# Side-chain replacements in an antibody Fv against ThsB

The target was the bacterial Thoeris protein ThsB, which contains a TIR-like domain.

Target sequence: MGAHLASLLDDLGGDMAKTRMFISFDYDHDDALKTLLVGQAKNPDSPFELADWSIKEHIDGDWKAKARTRIRAVDVVCVICGGQTDTAAGVSAELEIAKEEGKPHFLLNGYSGKEGKKPKAATAVDKVYEWTWENLKQLVGGAR

Starting Fv, numbered sequentially along each chain: VH: QITLKESGPTLVKPTQTLTLTCTVSGFSLTSYRVHWIRQPPGKALEWLGVIYRDGITDYNAAFMSRLTITKDNSKNQVVLTMNNMDPVDTATYYCARHNHDISSFDYWGQGTLVTVSS VL: DIQMTQSPSSLSASVGDRVTITCKASQDIYTGLAWYQQKPGKAPKLLIYDTSSRFTGVPDRFSGSGYGTDFTFTISSLQPEDIATYFCQQALSDTRTFGQGTKLEIK

The two are predicted to dock like this:
């Protein structure tokens, strides 16, 4: 792609190249943290847009298939780590699906000053990053 | 129809323990979390605490030493217990349902005024 | 705790007027703000969530805007039934905090 075409795309839409993101979070305890991330996505400078988030607990028995479809449709999965995330089976399954699908993912520490719990599917290589606007932008861009 | 209703004593003496019951209808306590909020006369609303669907609780740090929230899912009841009441605790006490989709309190009880005086 | 400073504390306006109430957060809450209406002797009712989304059944004359620390609630054309106290609430952290309220009266 030539430099002229890339310049035209930038001129036509400031948010055309935004990364589509799935938010995996503990629906029972951490919906306020999802609201925080939704708010950050509305920042005019945001490099990402929200494409989807964790499926509610009482969705029917094919919820894993629905989660896989949604995760396939995004560019990156963000896992929000709160106080009970290690027992959040839905979050663990969503991270496992992301790994199976080869989907880029990262974990954010949800509460400043507290150590967020990793979901069960997380391993030692799944670092929990501090949630700052600068870190979030770097993580969305692929920095690990 | 979704409703919440607070019940309990309206007058409490200083040092006594307050127990309030929030009775809910039209939704399950296994599906929604419930918060307790109070409003001193003429003052702002003040969040007290929450009980989650799984029974875990979280409290306002200013009250956590004397505040307990419990529930009975089968009776549709959420219970607030506040020890060592003081006249400054005079307020209208509300329970409210947390709607996870909007992260806001979509239904509130009518409230019950609790007066703490000698 | 995130402190919410609401202004004005009271307001008198005529039917048909545009009414604006502001709310300022002590730290960045992005869009995590709700607005409630409370009539005398009644519990609060949710009007606006996530800064600008109207709750079910809320008339179009109620709107909200803002981002970060500065938020605005607007009634585009005041009606007699809008006499109430209006509160903002930060809906971001587990410890929910509220503005002190704006008492709205009709002239």

All structures and binding outcomes described here were predicted by computation, and none was measured.

## Trial 1

Heavy-chain H100N, in CDR-H3, increased predicted affinity. Histidine had rested against target Y27; asparagine kept that contact, hydrogen-bonded to the Y27 backbone and also reached target D31. Meanwhile, heavy-chain R33 and R53 lost their contacts with Y27. The smaller side chain may have fitted these particular surroundings better. This variant became the parent sequence, the basis for the next comparison.

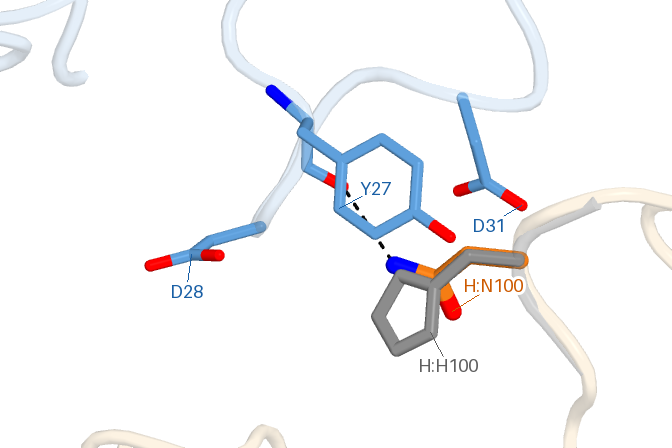
Heavy-chain H100N, with the old side chain gray, the new one orange, and target Y27, D28 and D31 blue. These views use one predicted model apiece and draw its polar contacts as dashes; some don't hold up in repeat predictions, and the text doesn't count them.

## Trial 2

Light-chain Y30F+D50S weakened the modelled interaction and was dropped. In CDR-L1, Y30 had lain against target L36, G39 and Q40 and hydrogen-bonded to Q40, whereas phenylalanine touched only L36. In CDR-L2, serine gave up the salt bridge from D50 to target K42. Either loss could have been responsible.

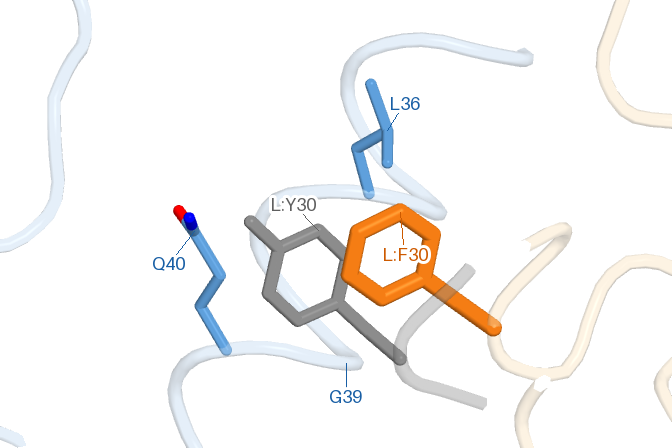
Light-chain Y30F beside target L36, G39 and Q40.

## Trial 3

Heavy-chain S103G, in CDR-H3, scored below the parent sequence and was not kept. The serine had hydrogen-bonded to target D31, which glycine hardly reached. Removing a hydroxyl suited to that carboxylate probably explained the decline.

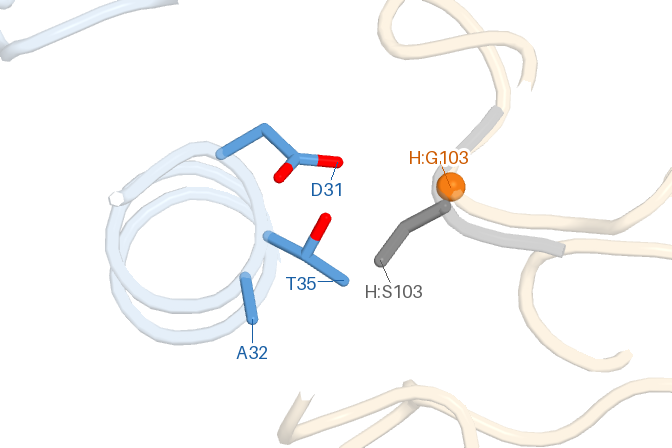
Heavy-chain S103G with target D31, A32 and T35.

## Trial 4

With heavy-chain R53G + light-chain L92V, the modelled interaction got stronger, and both replacements entered the parent sequence. Glycine removed a CDR-H2 salt bridge to target D28, while valine in CDR-L3 preserved the hydrophobic contact with target L36. Elsewhere, heavy-chain D101 settled against target Y27 and light-chain Y67 against target K42, and light-chain Y30 lost its hydrogen bond to target Q40. The new packing may have outweighed the lost polar contacts, but neither replacement could be credited alone.

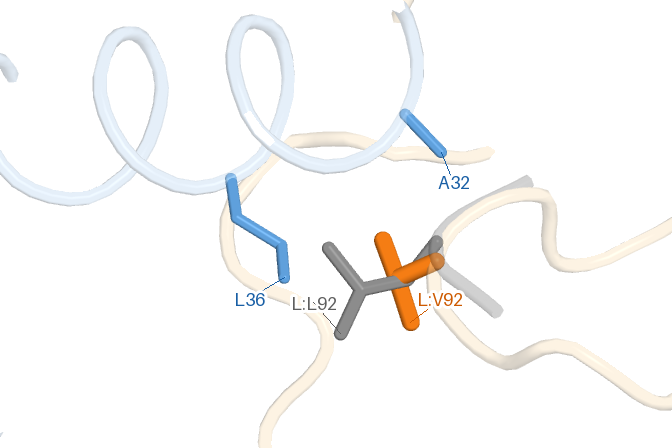
Light-chain L92V near target A32 and L36.

## Trial 5

Heavy-chain D54T, in CDR-H2, decreased predicted affinity, so aspartate stayed. Both residues hydrogen-bonded to target H29, and threonine added packing against it. These contacts did not explain the decrease.

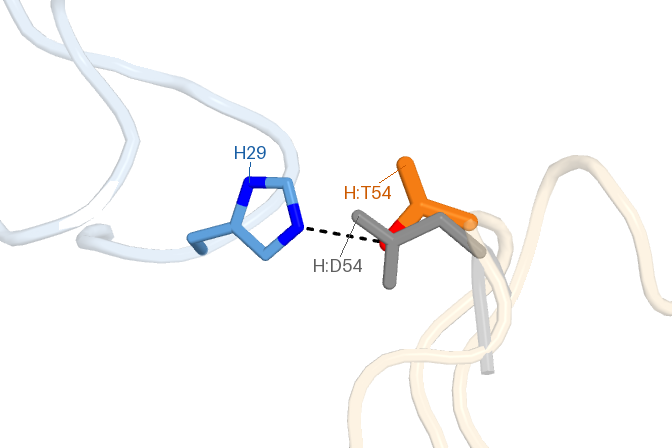
Heavy-chain D54T beside target H29.

## Trial 6

Heavy-chain N100Y was expected to hurt binding and was set aside. Tyrosine lay against target Y27 and D28 but lacked asparagine's bond to the Y27 backbone and its contact with target D31. Neighbouring heavy-chain D101 also stopped packing against Y27. The large ring may have been hard to accommodate.

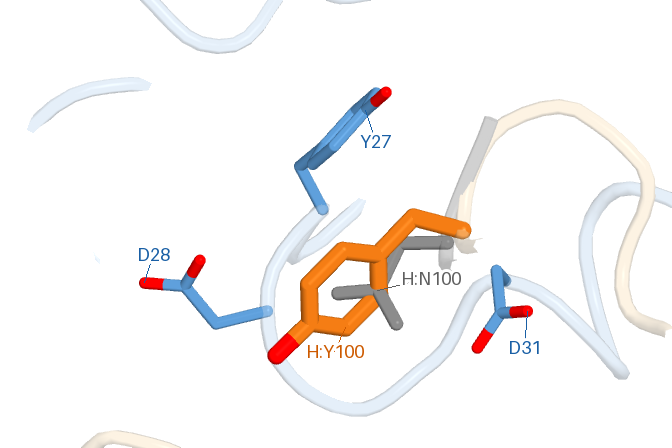
Heavy-chain N100Y with target Y27, D28 and D31.

## Trial 7

Heavy-chain I56R, in CDR-H2, scored below the parent sequence, which was retained. Arginine touched target Q84 as isoleucine had, although heavy-chain N100 lost contact with target D31. A compact hydrophobic side chain may have suited this spot better than a long, charged one.

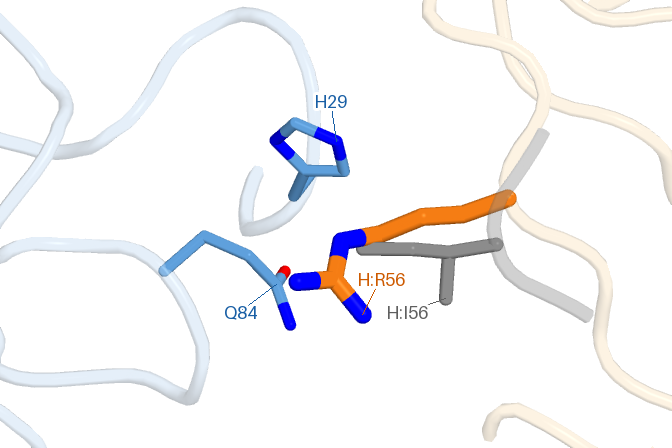
Heavy-chain I56R near target H29 and Q84.

## Trial 8

Heavy-chain D101N, in CDR-H3, left predicted affinity about the same and was not adopted. Aspartate and asparagine each hydrogen-bonded to target Y27 and rested against it, suggesting that this contact did not require a negative charge.

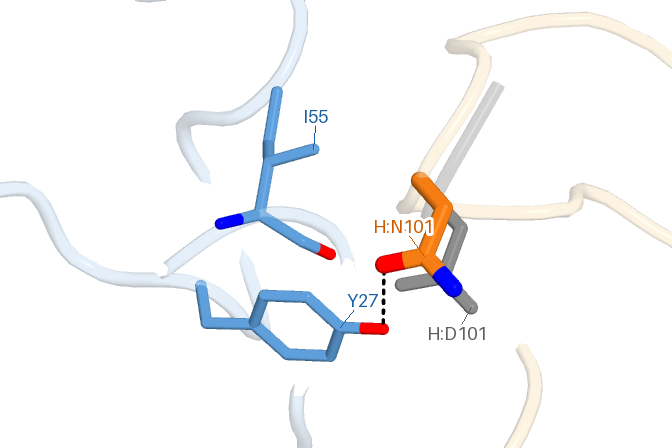
Heavy-chain D101N with target Y27 and I55.

## Trial 9

Heavy-chain S103Y made the modelled interaction much weaker, and serine remained. Tyrosine traded the hydrogen bond to target D31 for packing against target D31 and A32. Glycine had lost the same bond at less cost, so forcing a bulky ring against the target helix probably added a further penalty.

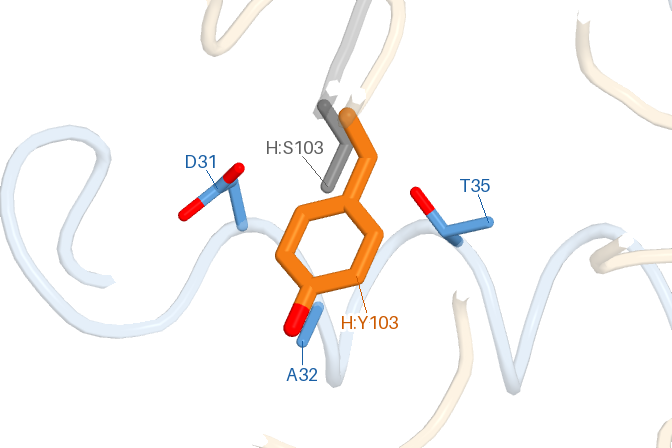
Heavy-chain S103Y beside target D31, A32 and T35.

## Trial 10

After heavy-chain Y52D, in CDR-H2, predicted affinity decreased, and the variant was discarded. Aspartate kept tyrosine's contact with target H29 and added a hydrogen bond to it. However, heavy-chain D54 lost its own bond to H29, and heavy-chain I56 lost contact with target Q84. Despite gains elsewhere, including a restored bond from light-chain Y30 to target Q40, exchanging the ring for a second carboxylate may have unsettled the loop.

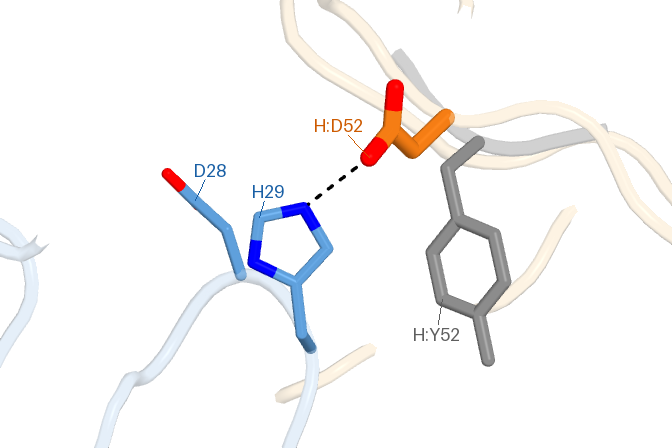
Heavy-chain Y52D with target D28 and H29.

## Trial 11

Heavy-chain N100L + light-chain Y30T scored about level with the parent sequence, which stayed unchanged. Leucine still touched target Y27 and D31, without asparagine's backbone hydrogen bond. Threonine covered target L36, G39 and Q40 as tyrosine had. Preserved packing may have sufficed at both sites, although opposing effects could also have cancelled.

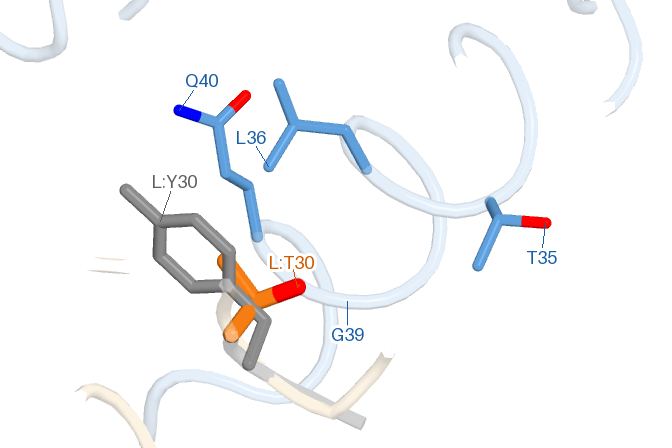
Light-chain Y30T beside target T35, L36, G39 and Q40.

## Trial 12

Light-chain Y30N weakened the modelled interaction and was not carried forward. Asparagine touched target L36 and G39 and bonded to the L36 backbone, but it no longer reached target Q40. Light-chain framework residue Y67 also lost its bond to the G39 backbone and its packing on target K42. Incomplete coverage of the helix was a plausible cause, since phenylalanine had also missed Q40 whereas threonine had not.

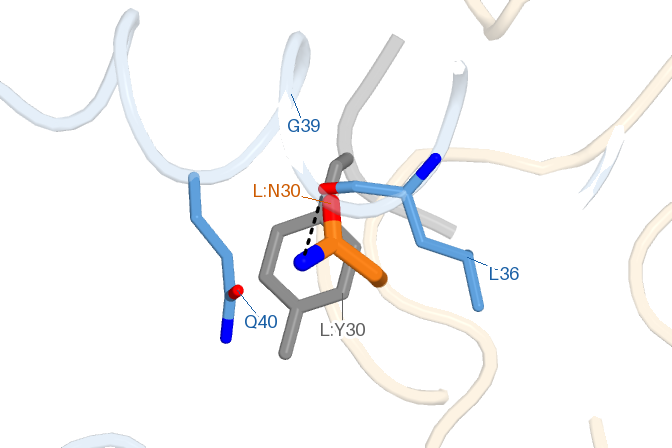
Light-chain Y30N with target L36, G39 and Q40.

## Trial 13

Heavy-chain H98L, in CDR-H3, increased predicted affinity and joined the parent sequence. Histidine had hydrogen-bonded to target D31, which leucine only grazed. The partners of D31 changed, however: light-chain R96 formed a salt bridge with it and heavy-chain S103 packed against it, while heavy-chain N100 lost contact. The benefit may therefore have been indirect, with leucine allowing a charged partner to reach the carboxylate.

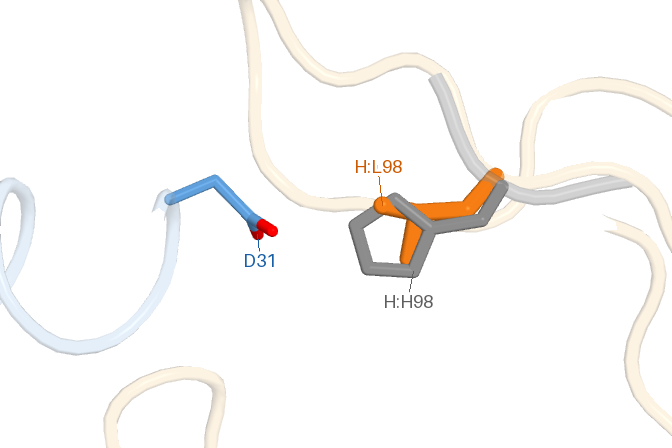
Heavy-chain H98L near target D31.

## Trial 14

Light-chain D94S, in CDR-L3, was expected neither to help nor to hurt, and aspartate was kept. Aspartate had only brushed target H29 and A32, and serine only brushed A32. The position apparently contributed little with either residue.

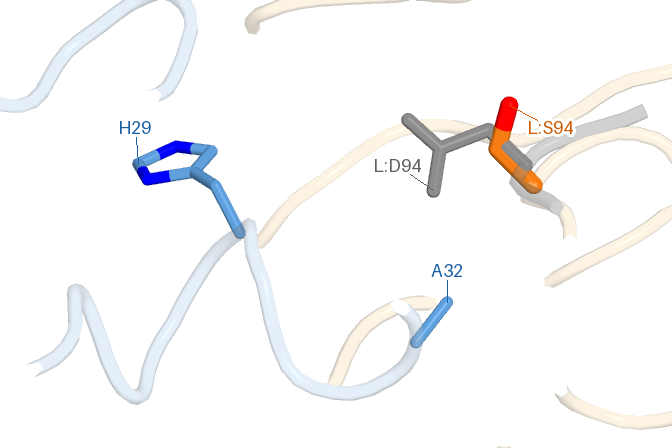
Light-chain D94S with target H29 and A32.

## Trial 15

Heavy-chain N100H, a return to the starting residue, made little difference to predicted affinity, so asparagine stayed. Histidine lay against target Y27 and D28 without the bond to the Y27 backbone. Asparagine's advantage in trial 1 thus seemed to depend on its surroundings, which had since changed at three positions.

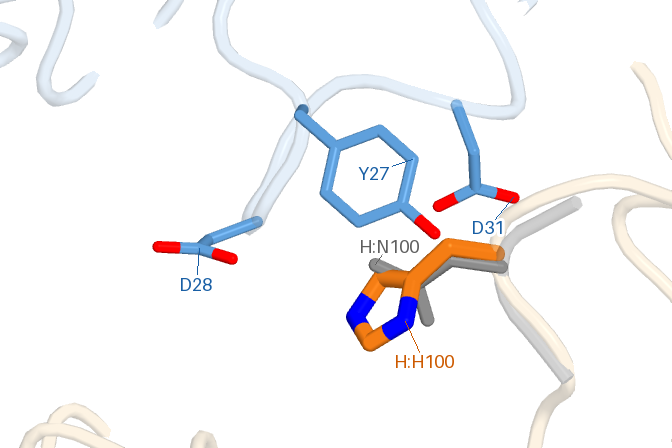
Heavy-chain N100H beside target Y27, D28 and D31.

## Trial 16

Heavy-chain N100V scored about the same as the parent sequence and was not retained. Valine lost the backbone bond to target Y27 but extended its packing from Y27 to target F25 and D31. New hydrogen bonds linked heavy-chain D101 with target K34 and heavy-chain S103 with target T35. These gains may have offset the loss, or the lost bond may have mattered little.

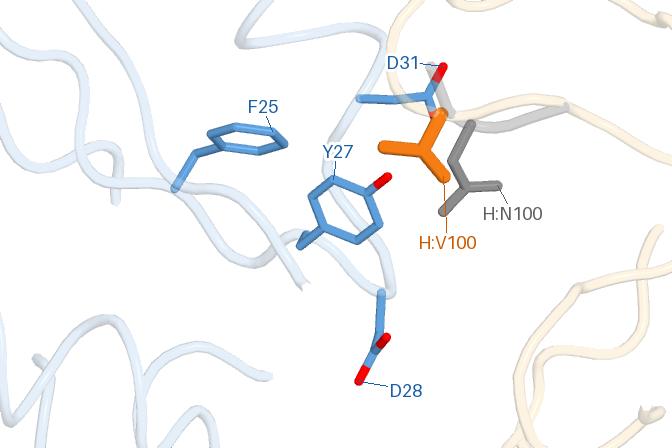
Heavy-chain N100V with target F25, Y27, D28 and D31.

## What the predictions favored

The best design of the series carried heavy-chain R53G+H98L+H100N and light-chain L92V. It scored far above the starting Fv, and its interface was predicted with confidence.

Final sequence: VH: QITLKESGPTLVKPTQTLTLTCTVSGFSLTSYRVHWIRQPPGKALEWLGVIYGDGITDYNAAFMSRLTITKDNSKNQVVLTMNNMDPVDTATYYCARLNNDISSFDYWGQGTLVTVSS VL: DIQMTQSPSSLSASVGDRVTITCKASQDIYTGLAWYQQKPGKAPKLLIYDTSSRFTGVPDRFSGSGYGTDFTFTISSLQPEDIATYFCQQAVSDTRTFGQGTKLEIK

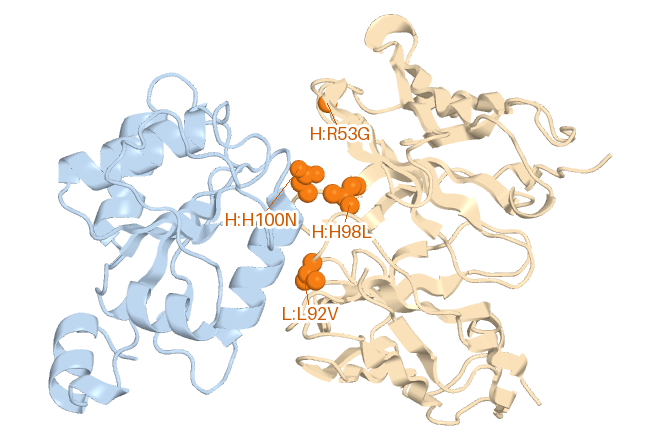
The final complex, with the target pale blue, the binder pale orange and side chains differing from the start as orange spheres.

Around target D31, the predictions favored salt bridges from heavy-chain R33 and light-chain R96, together with a small hydrogen-bond donor, serine, at heavy-chain 103. Leucine was preferred to histidine at heavy-chain 98, despite making less direct contact.

Along the target loop from Y27 to H29, they favored heavy-chain Y52 and D54, with hydrophobic heavy-chain I56 against nearby target Q84. Heavy-chain 101 accepted aspartate or asparagine, and in the final background heavy-chain 100 accepted asparagine, histidine or valine.

On the helical target surface from L36 to K42, they favored a residue at light-chain 30 that spanned L36, G39 and Q40, as tyrosine did. Light-chain T31, Y67 and V92 added packing, and light-chain D50 paired with K42. Light-chain V92 and heavy-chain G53 were supported only as a pair.

The predictions argued most strongly against tyrosine at heavy-chain 103. They also disfavored heavy-chain G103, Y100, D52, T54 and R56, light-chain N30, and light-chain F30 combined with S50.